Fifteen Rounds of Substitution at the Rat CLEC9A Lectin Domain: The Chemistry of an Antibody Interface

A tryptophan flanked by an arginine and a glutamate, held in a loop, is the most distinctive feature of the site studied here. It belongs to the C-type lectin domain of rat CLEC9A (C-type lectin domain family 9 member A). Beside it lie a strand lined with aromatic residues and a helix rich in lysine, so one small surface offers aromatic, greasy and charged ground.

Target, rat CLEC9A lectin domain: NGKSCYYAFDRWETWNNSKKSCLKEGDSLLQIDSKEEMEFINLSIWKLKGGYEYWVGVFQDGPSGSWFWEDGSSPLSDLLPTDRQLSASQICGYLKDHTLISDNCSNWKYFICE

The binder is an antibody Fv. Residues are numbered sequentially along each chain, not by an antibody scheme.

Starting design, heavy and light chains: VH: QVQLVQSGAEVKKPGSSVKVSCKASGGSDGFYIISWVRQAPGQGLEWMGWINTGDGTANYAQKFQGRVIITADESSNTAYMELNSLKSEDTAVYYCAKHDQILVFSPDGDTREVQNIWGQGTMVTVSS VL: DIVLTQTPLSLPVSLGDQASISCRSSQSVDSGNPPYHRHWYLQKPGQSPKLLIYKVSMRLSGVPDRFSGSGSGTDFTLKISRVEAEDLGVYFCSQTTPTFRTTFGAGTKLELK

Predicted starting complex, target first:
Amino acid sequence: NGKSCYYAFDRWETWNNSKKSCLKEGDSLLQIDSKEEMEFINLSIWKLKGGYEYWVGVFQDGPSGSWFWEDGSSPLSDLLPTDRQLSASQICGYLKDHTLISDNCSNWKYFICE
Amino acid sequence: QVQLVQSGAEVKKPGSSVKVSCKASGGSDGFYIISWVRQAPGQGLEWMGWINTGDGTANYAQKFQGRVIITADESSNTAYMELNSLKSEDTAVYYCAKHDQILVFSPDGDTREVQNIWGQGTMVTVSS
Amino acid sequence: DIVLTQTPLSLPVSLGDQASISCRSSQSVDSGNPPYHRHWYLQKPGQSPKLLIYKVSMRLSGVPDRFSGSGSGTDFTLKISRVEAEDLGVYFCSQTTPTFRTTFGAGTKLELK
Repeated sequence: NGKSCYYAFDRWETWNNSKKSCLKEGDSLLQIDSKEEMEFINLSIWKLKGGYEYWVGVFQDGPSGSWFWEDGSSPLSDLLPTDRQLSASQICGYLKDHTLISDNCSNWKYFICE
Repeated sequence: QVQLVQSGAEVKKPGSSVKVSCKASGGSDGFYIISWVRQAPGQGLEWMGWINTGDGTANYAQKFQGRVIITADESSNTAYMELNSLKSEDTAVYYCAKHDQILVFSPDGDTREVQNIWGQGTMVTVSS
Repeated sequence: DIVLTQTPLSLPVSLGDQASISCRSSQSVDSGNPPYHRHWYLQKPGQSPKLLIYKVSMRLSGVPDRFSGSGSGTDFTLKISRVEAEDLGVYFCSQTTPTFRTTFGAGTKLELK
């Protein structure tokens, strides 16, 4: 926690390709475990004049709407992605302005590995 | 250091096809977008299309739709551009290119890294 | 597709002159996500193009600070505060959409008078 090295890529990818890209480098898509980590990441991206929307390692499991990090854990309740009324396709989460937001995993976004 | 190395120059007859390769060497960078750009002698740059090496999705400039096929082989880190029904006006240097920005940060420090890599170009000459 | 209008197409200079090259996009850029990317390239004879300015105003490592980029809306500009011999060549502007579709300007040949 807070000791991780983060890699934010200014390169558009689907969620699945983002995951594969992180894995090829020996990393994984970002998992945010605290509000403190969230704030650090957002401040760092802003200071470095980074992008706007970044895929992270959270996805929605089935139509129930439950959210999980790739390690199987649940996000903190105040870090749950906000609902955007998307279709029933695969739904993944991305980081924007200190919040996590849901989107179709096939859409192209920047991404963050850790 | 990552490099894009292209196949060698080709001389082709009108009506034939050419397939140019673009191999990424010097590292493993995950999946990325490879663009293809050509430049006729004394002319400007003309974007032809791109491919996402992760899922094989390709997108083409309208001018080349129906004549160009862009593919990739992930196992060999090689992208290909095939141009069909060649005409004399297709005589050009064909480039592949890759562009990325990476932000690296931790509590101990941060940096910004920009990658802009072009292949050396492949001259394709179409003449009878 | 988007059209980039690059002016001038030829720019004769003396060494030490200031130079300014403009590029205008047919489409305003603050649409879609992620935002459009705008770049400047220099191509010297016999070489591949090389990126100078990334995302309107960011110089790549090794690019001298006499190069600067600026712009907003539909317009972006490359300026050279004091032209040196190594700066001669053809400059291209570019714009890349969120779906990676790229357009290049026609090019500006920076050459000695």

Structures and binding changes alike are computational predictions, and no measurement has confirmed them. In the starting model, the third heavy loop runs along target residues Tyr6 to Asp10, and heavy Phe105 sits among Phe40, Ile41, Ser44, Ile45 and Leu48. The first two heavy loops face the lysine-rich helix, and the light chain covers Trp12, Tyr52 and Trp108. Each round tests its swaps on the current lead, the best design so far.

1. The first swap is threonine in place of heavy Leu103, in the third heavy loop. Next to the current lead, the variant is predicted to bind the target far worse, so the lead stands. Leu103 pairs backbone to backbone with target Ala8 and rests its side chain on Ala8 and Leu48. The variant has no reliably modelled pose, so its contacts cannot be read. Threonine is smaller and more polar than leucine, which may weaken this greasy contact, but the model cannot confirm that.

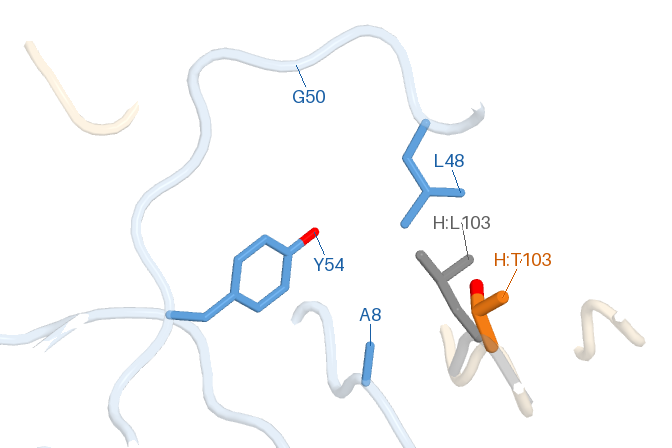
Threonine in place of heavy Leu103, with target residues Ala8, Leu48, Gly50 and Tyr54; the old side chain is gray, the new one orange and the target's residues blue. Throughout, dashed lines are the polar contacts of just the one model drawn; the description keeps to bonds found in a majority of the models.

2. This round makes four swaps together: asparagine in place of heavy Asp29, glycine in place of heavy Asp100, arginine in place of heavy Ser106, and serine in place of light Asn33. Predicted binding after the four is far weaker, and none is kept. In the lead, Asp29 lies near target Glu25, a like charge; Asp100 forms a salt bridge with Arg11; Ser106 only grazes Ser4, Cys5 and Phe40; and light Asn33 rests against Tyr52. The new pose is too uncertain to interpret. Glycine cannot replace the charge of Asp100, a plausible part of the loss, but the round does not separate the four effects.

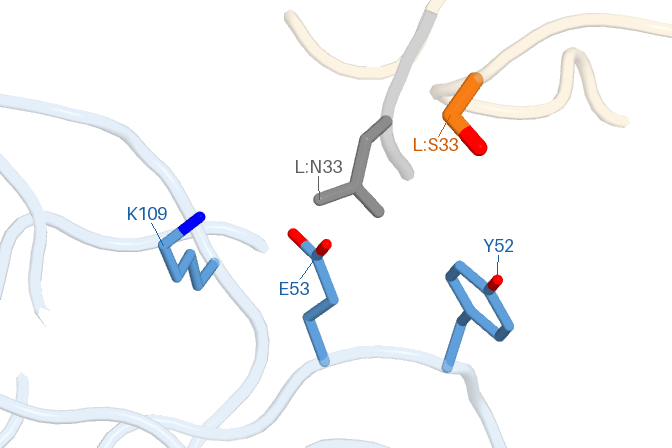
Serine in place of light Asn33, near target residues Tyr52, Glu53 and Lys109, with the variant laid onto the earlier design's pose.

3. Here leucine takes the place of heavy Gly54, in the second heavy loop. Introduce it and what you get, by prediction, is an improvement in binding; the variant becomes the current lead. Glycine has no side chain and only brushes target Asn17, whereas Leu54 lies firmly against it. The added greasy surface is the likely source of the gain. Elsewhere, light Pro35 also comes to rest on Tyr52.

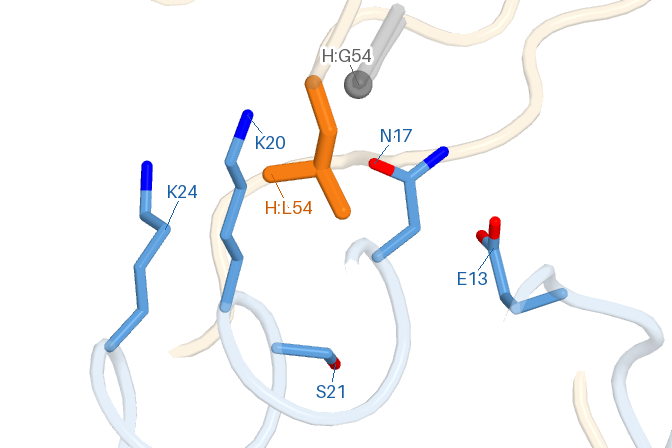
Leucine in place of heavy Gly54, with target residues Glu13, Asn17, Lys20, Ser21 and Lys24.

4. The same position is tried again, with valine in place of heavy Leu54. The binder is likely looser than the current lead, according to the prediction, and leucine stays. The contacts do not explain this: valine still touches target Asn17 and even adds Lys20. Valine's shorter side chain may simply cover less surface, but that is only an inference.

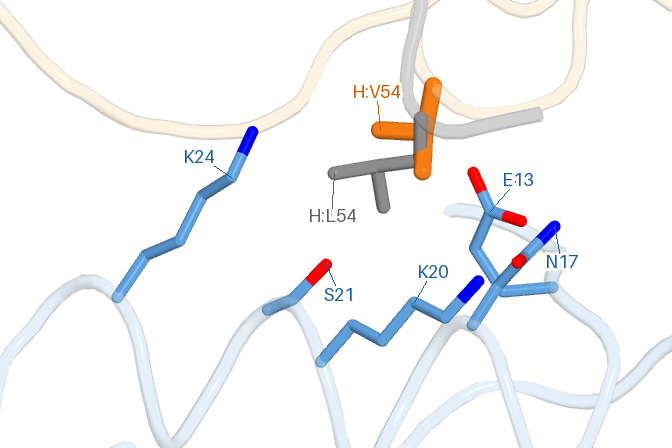
Valine in place of heavy Leu54, with target residues Glu13, Asn17, Lys20, Ser21 and Lys24.

5. The next swap is on the light chain: lysine in place of Pro98, in its third loop. Next to the current lead, this variant is predicted to bind the target better, and it takes over as lead. Pro98 rests on target Trp12. Lys98 keeps that contact, adds Trp108, and its side chain hydrogen-bonds to the Trp108 backbone. That extra polar link, which proline's side chain cannot make, probably outweighs the contacts light Pro34 and Pro35 lose on Trp12 and Tyr52.

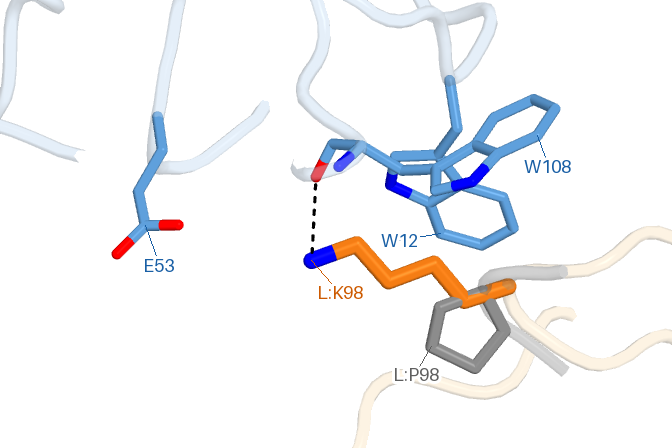
Lysine in place of light Pro98, with target residues Trp12, Glu53 and Trp108.

6. Aspartate now replaces light Tyr36, in the first light loop. Predicted binding after the swap is about the same, and the lead is left unchanged. Neither the tyrosine nor the aspartate holds a steady contact with the target, which probably explains the indifference. The model does show heavy Tyr32 losing its contacts with Lys24 and Glu25, and heavy Leu54 leaving Ser21, yet the overall prediction hardly moves.

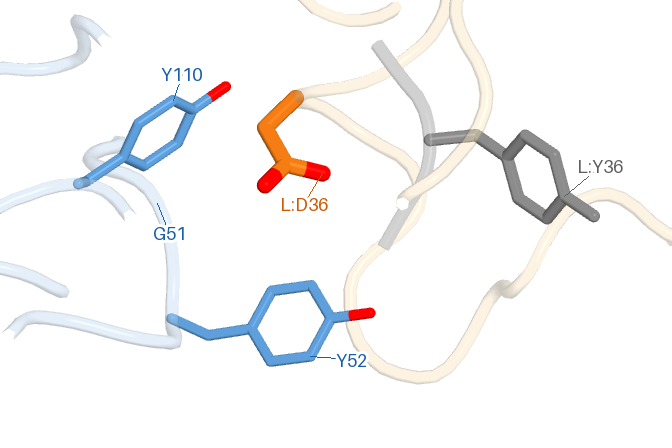
Aspartate in place of light Tyr36, near target residues Gly51, Tyr52 and Tyr110, with the old binder laid onto the new pose.

7. In this round tyrosine stands in place of heavy Phe105. Introduce it and what you get is a large predicted decline in binding, so phenylalanine remains. Phe105 pairs backbone to backbone with target Tyr6 and buries its ring among Tyr6, Phe40, Ile41, Ser44, Ile45 and Leu48. No dependable pose exists for the variant. The two side chains differ by a single hydroxyl, so a likely reason is that this mostly greasy pocket has no good place for the added polar group.

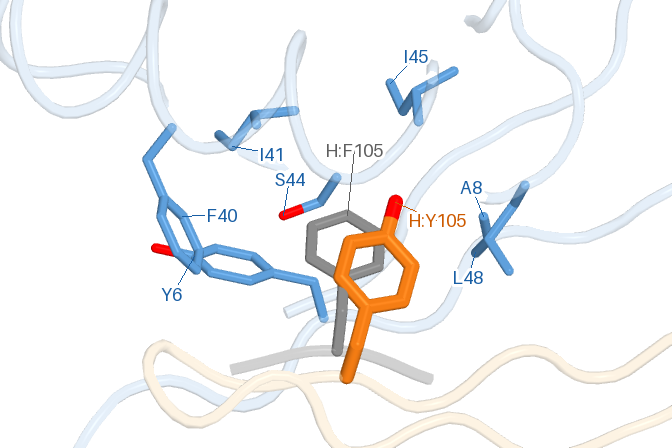
Tyrosine in place of heavy Phe105, with target residues Tyr6, Ala8, Phe40, Ile41, Ser44, Ile45 and Leu48.

8. Leucine is then placed at heavy Asn52, in the second heavy loop. The binder is likely much looser than the current lead, by prediction, and asparagine is retained. Asn52 hydrogen-bonds to target Glu13. The variant's own pose is not trustworthy, but leucine's side chain cannot form hydrogen bonds, so leaving the charged Glu13 without its partner is a reasonable explanation.

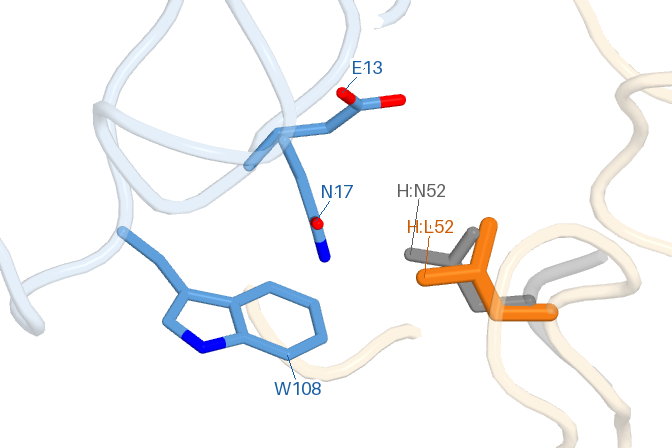
Leucine in place of heavy Asn52, with target residues Glu13, Asn17 and Trp108.

9. Two swaps come together: alanine in place of heavy Gly30 and aspartate in place of heavy Leu103. Next to the current lead, the pair is predicted to bind the target about equally well, and neither swap is carried forward. Gly30 gives up only a faint touch on target Glu25. Asp103 keeps the backbone pairing with Ala8 and the contact with Leu48, though it no longer rests on Ala8. Contacts are also lost at heavy Leu54, Pro107 and Asp110. The surviving backbone pairing may help, but the contacts do not explain why aspartate is tolerated here when threonine was not.

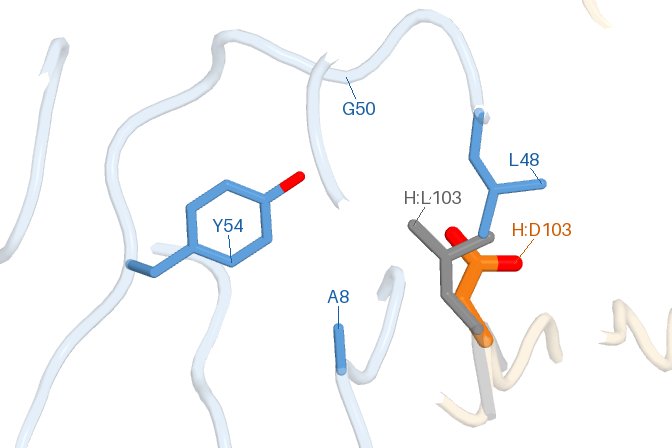
Aspartate in place of heavy Leu103, with target residues Ala8, Leu48, Gly50 and Tyr54.

10. Arginine replaces heavy Tyr32, in the first heavy loop. Predicted binding after this swap is weaker, and tyrosine stays. Tyr32 touches target Arg11 and Lys24 and hydrogen-bonds to Glu25. Arg32 turns the link to Glu25 into a salt bridge, but it also brings a positive charge close to Arg11 and loses Lys24. Repulsion from Arg11 probably costs more than the salt bridge returns.

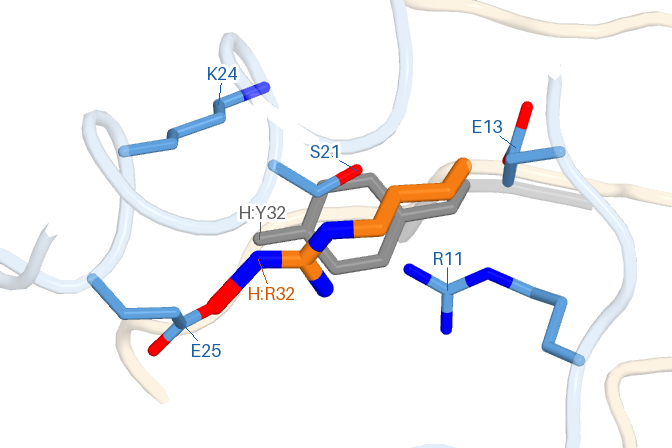
Arginine in place of heavy Tyr32, with target residues Arg11, Glu13, Ser21, Lys24 and Glu25.

11. Glutamate in place of heavy Asp100 is paired with asparagine in place of light Phe100. Introduce both and what you get is a large predicted improvement in binding; together they form the new lead. Glu100 preserves the salt bridge with target Arg11 and also reaches Phe9, as its longer side chain would allow. Light Asn100 only grazes Trp12 and Trp108, where phenylalanine lay firmly on both. The visible gain is therefore on the heavy chain, but no variant tests either swap alone, so the credit stays shared.

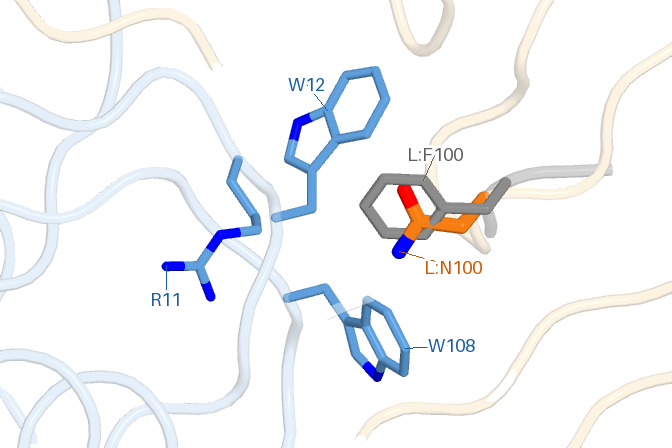
Asparagine in place of light Phe100, with target residues Arg11, Trp12 and Trp108.

12. Heavy Asn52 is revisited, this time with lysine in its place. The binder is likely looser than the current lead, the prediction says, and asparagine holds. On paper the new residue does well: it forms a salt bridge with target Glu13 and touches Trp108. Around it, however, heavy Tyr32 and Leu54 leave Ser21, and heavy Asp55 leaves Asn17. The larger side chain may disturb these neighbors at a greater cost than its charge repays.

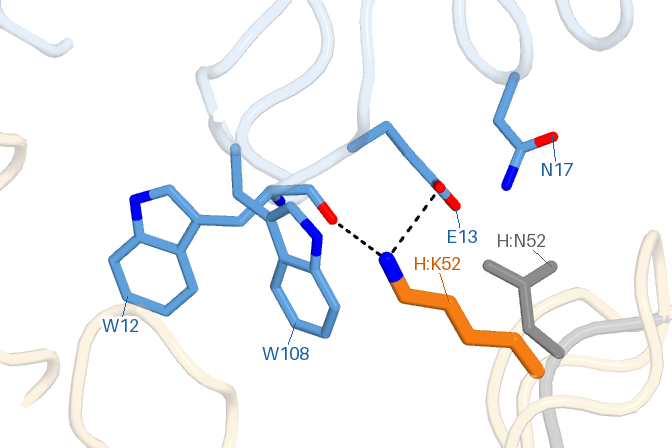
Lysine in place of heavy Asn52, with target residues Trp12, Glu13, Asn17 and Trp108.

13. Tryptophan is now set in place of heavy Tyr32. Next to the current lead, the variant is predicted to bind the target worse, so tyrosine is kept again. Trp32 still covers target Arg11, Ser21 and Lys24, but the hydrogen bond to Glu25 is gone. Since the aromatic contact survives, losing that polar link is the likeliest reason.

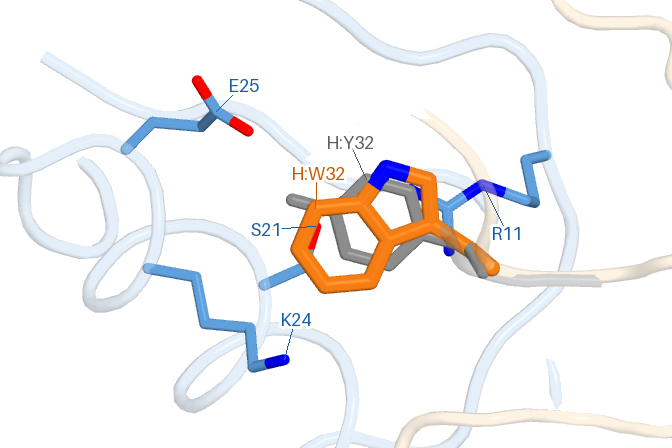
Tryptophan in place of heavy Tyr32, with target residues Arg11, Ser21, Lys24 and Glu25.

14. Four swaps are combined: lysine in place of heavy Tyr32, isoleucine in place of heavy Phe105, asparagine in place of light His37, and leucine in place of light Thr97. Predicted binding after them is weaker, and all four are dropped. Lys32 finds no steady contact. Ile105 keeps the backbone pairing with target Tyr6 but loses Ile41, Ile45 and Leu48. Light Asn37 holds its hydrogen bond to Tyr110 without histidine's packing on Trp12 and Tyr110, and Leu97 only skims Trp12, as threonine did. The thinner contacts at heavy 32 and 105 fit the decline, though the blame cannot be divided.

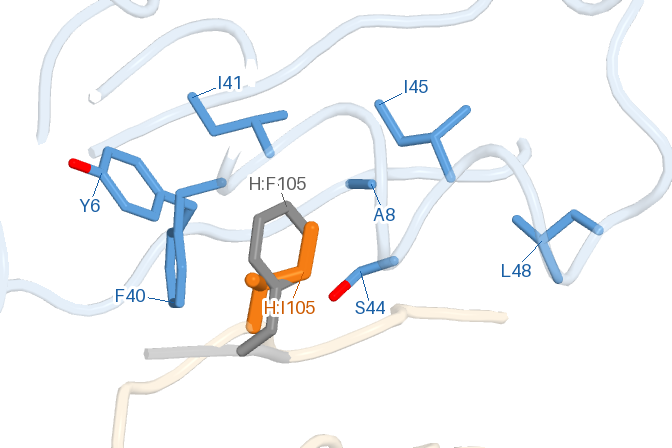
Isoleucine in place of heavy Phe105, with target residues Tyr6, Ala8, Phe40, Ile41, Ser44, Ile45 and Leu48.

15. This round joins asparagine in place of heavy Ser28, isoleucine in place of heavy Gln101, asparagine in place of light His37, and glycine in place of light Thr99. Introduce the set and what you get is a predicted improvement in binding, and all four are adopted. Ile101 keeps the backbone pairing and packing with target Asp10 but gives up a further hydrogen bond to it. Light Asn37 again keeps only its bond to Tyr110, while heavy 28 and light 99 are marginal before and after. Light Pro34 gains Trp12 and Gly51, and heavy Arg112 gains Leu48. These shifts may contribute, but the contacts do not show which swap matters.

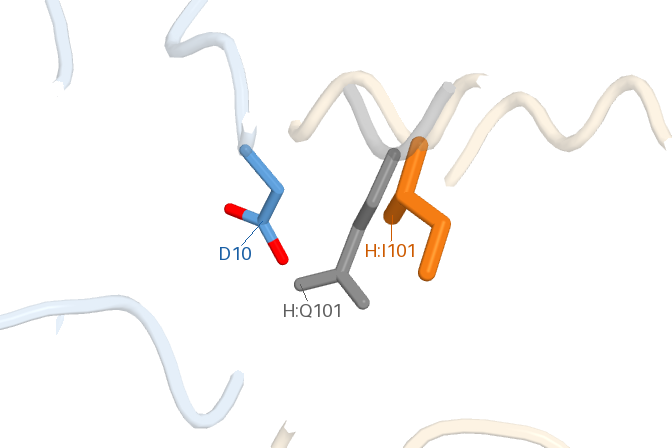
Isoleucine in place of heavy Gln101, with target residue Asp10.

The lead from this last round is the best design overall, predicted to bind far better than the starting antibody.

Final design, heavy and light chains: VH: QVQLVQSGAEVKKPGSSVKVSCKASGGNDGFYIISWVRQAPGQGLEWMGWINTLDGTANYAQKFQGRVIITADESSNTAYMELNSLKSEDTAVYYCAKHEIILVFSPDGDTREVQNIWGQGTMVTVSS VL: DIVLTQTPLSLPVSLGDQASISCRSSQSVDSGNPPYNRHWYLQKPGQSPKLLIYKVSMRLSGVPDRFSGSGSGTDFTLKISRVEAEDLGVYFCSQTTKGNRTTFGAGTKLELK

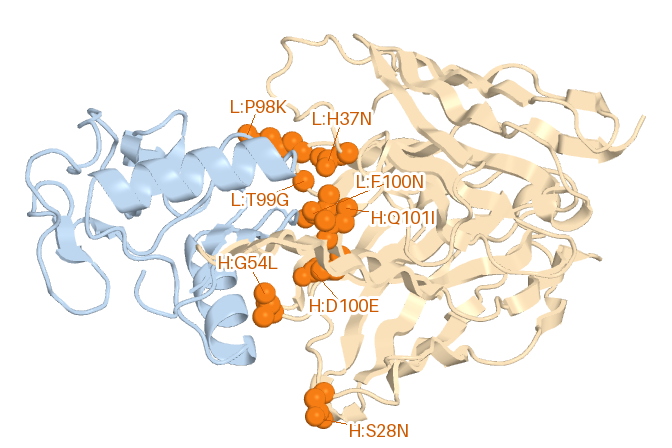
The whole final complex, with the target pale blue, the binder pale orange and the side chains that differ from the start shown as orange spheres.

What this target wants from a binder, as far as the predictions go, is a heavy chain that matches each patch in kind. Position 105 favors phenylalanine for the greasy pocket around Phe40 and Leu48; tyrosine is predicted to be far worse, and isoleucine appears only in a weaker combination. Position 32 favors tyrosine, which joins aromatic contact to a hydrogen bond with Glu25; arginine and tryptophan each fall short, and lysine appears only in a losing group. Position 52 favors asparagine facing Glu13, over both leucine and lysine. Position 54 favors leucine over glycine or valine against the helix.

At heavy 100, an acid facing Arg11 looks right, with glutamate preferred, though each test there came with other swaps. Heavy 103 is unresolved, since threonine fails while aspartate, paired with another swap, does not. On the light chain, lysine at 98 suits the Trp12 and Trp108 surface, whereas position 36 appears indifferent to tyrosine or aspartate. The predictions advise against adding a polar group at heavy 105, placing positive charge beside Arg11, or trusting a new salt bridge that unsettles its neighbors.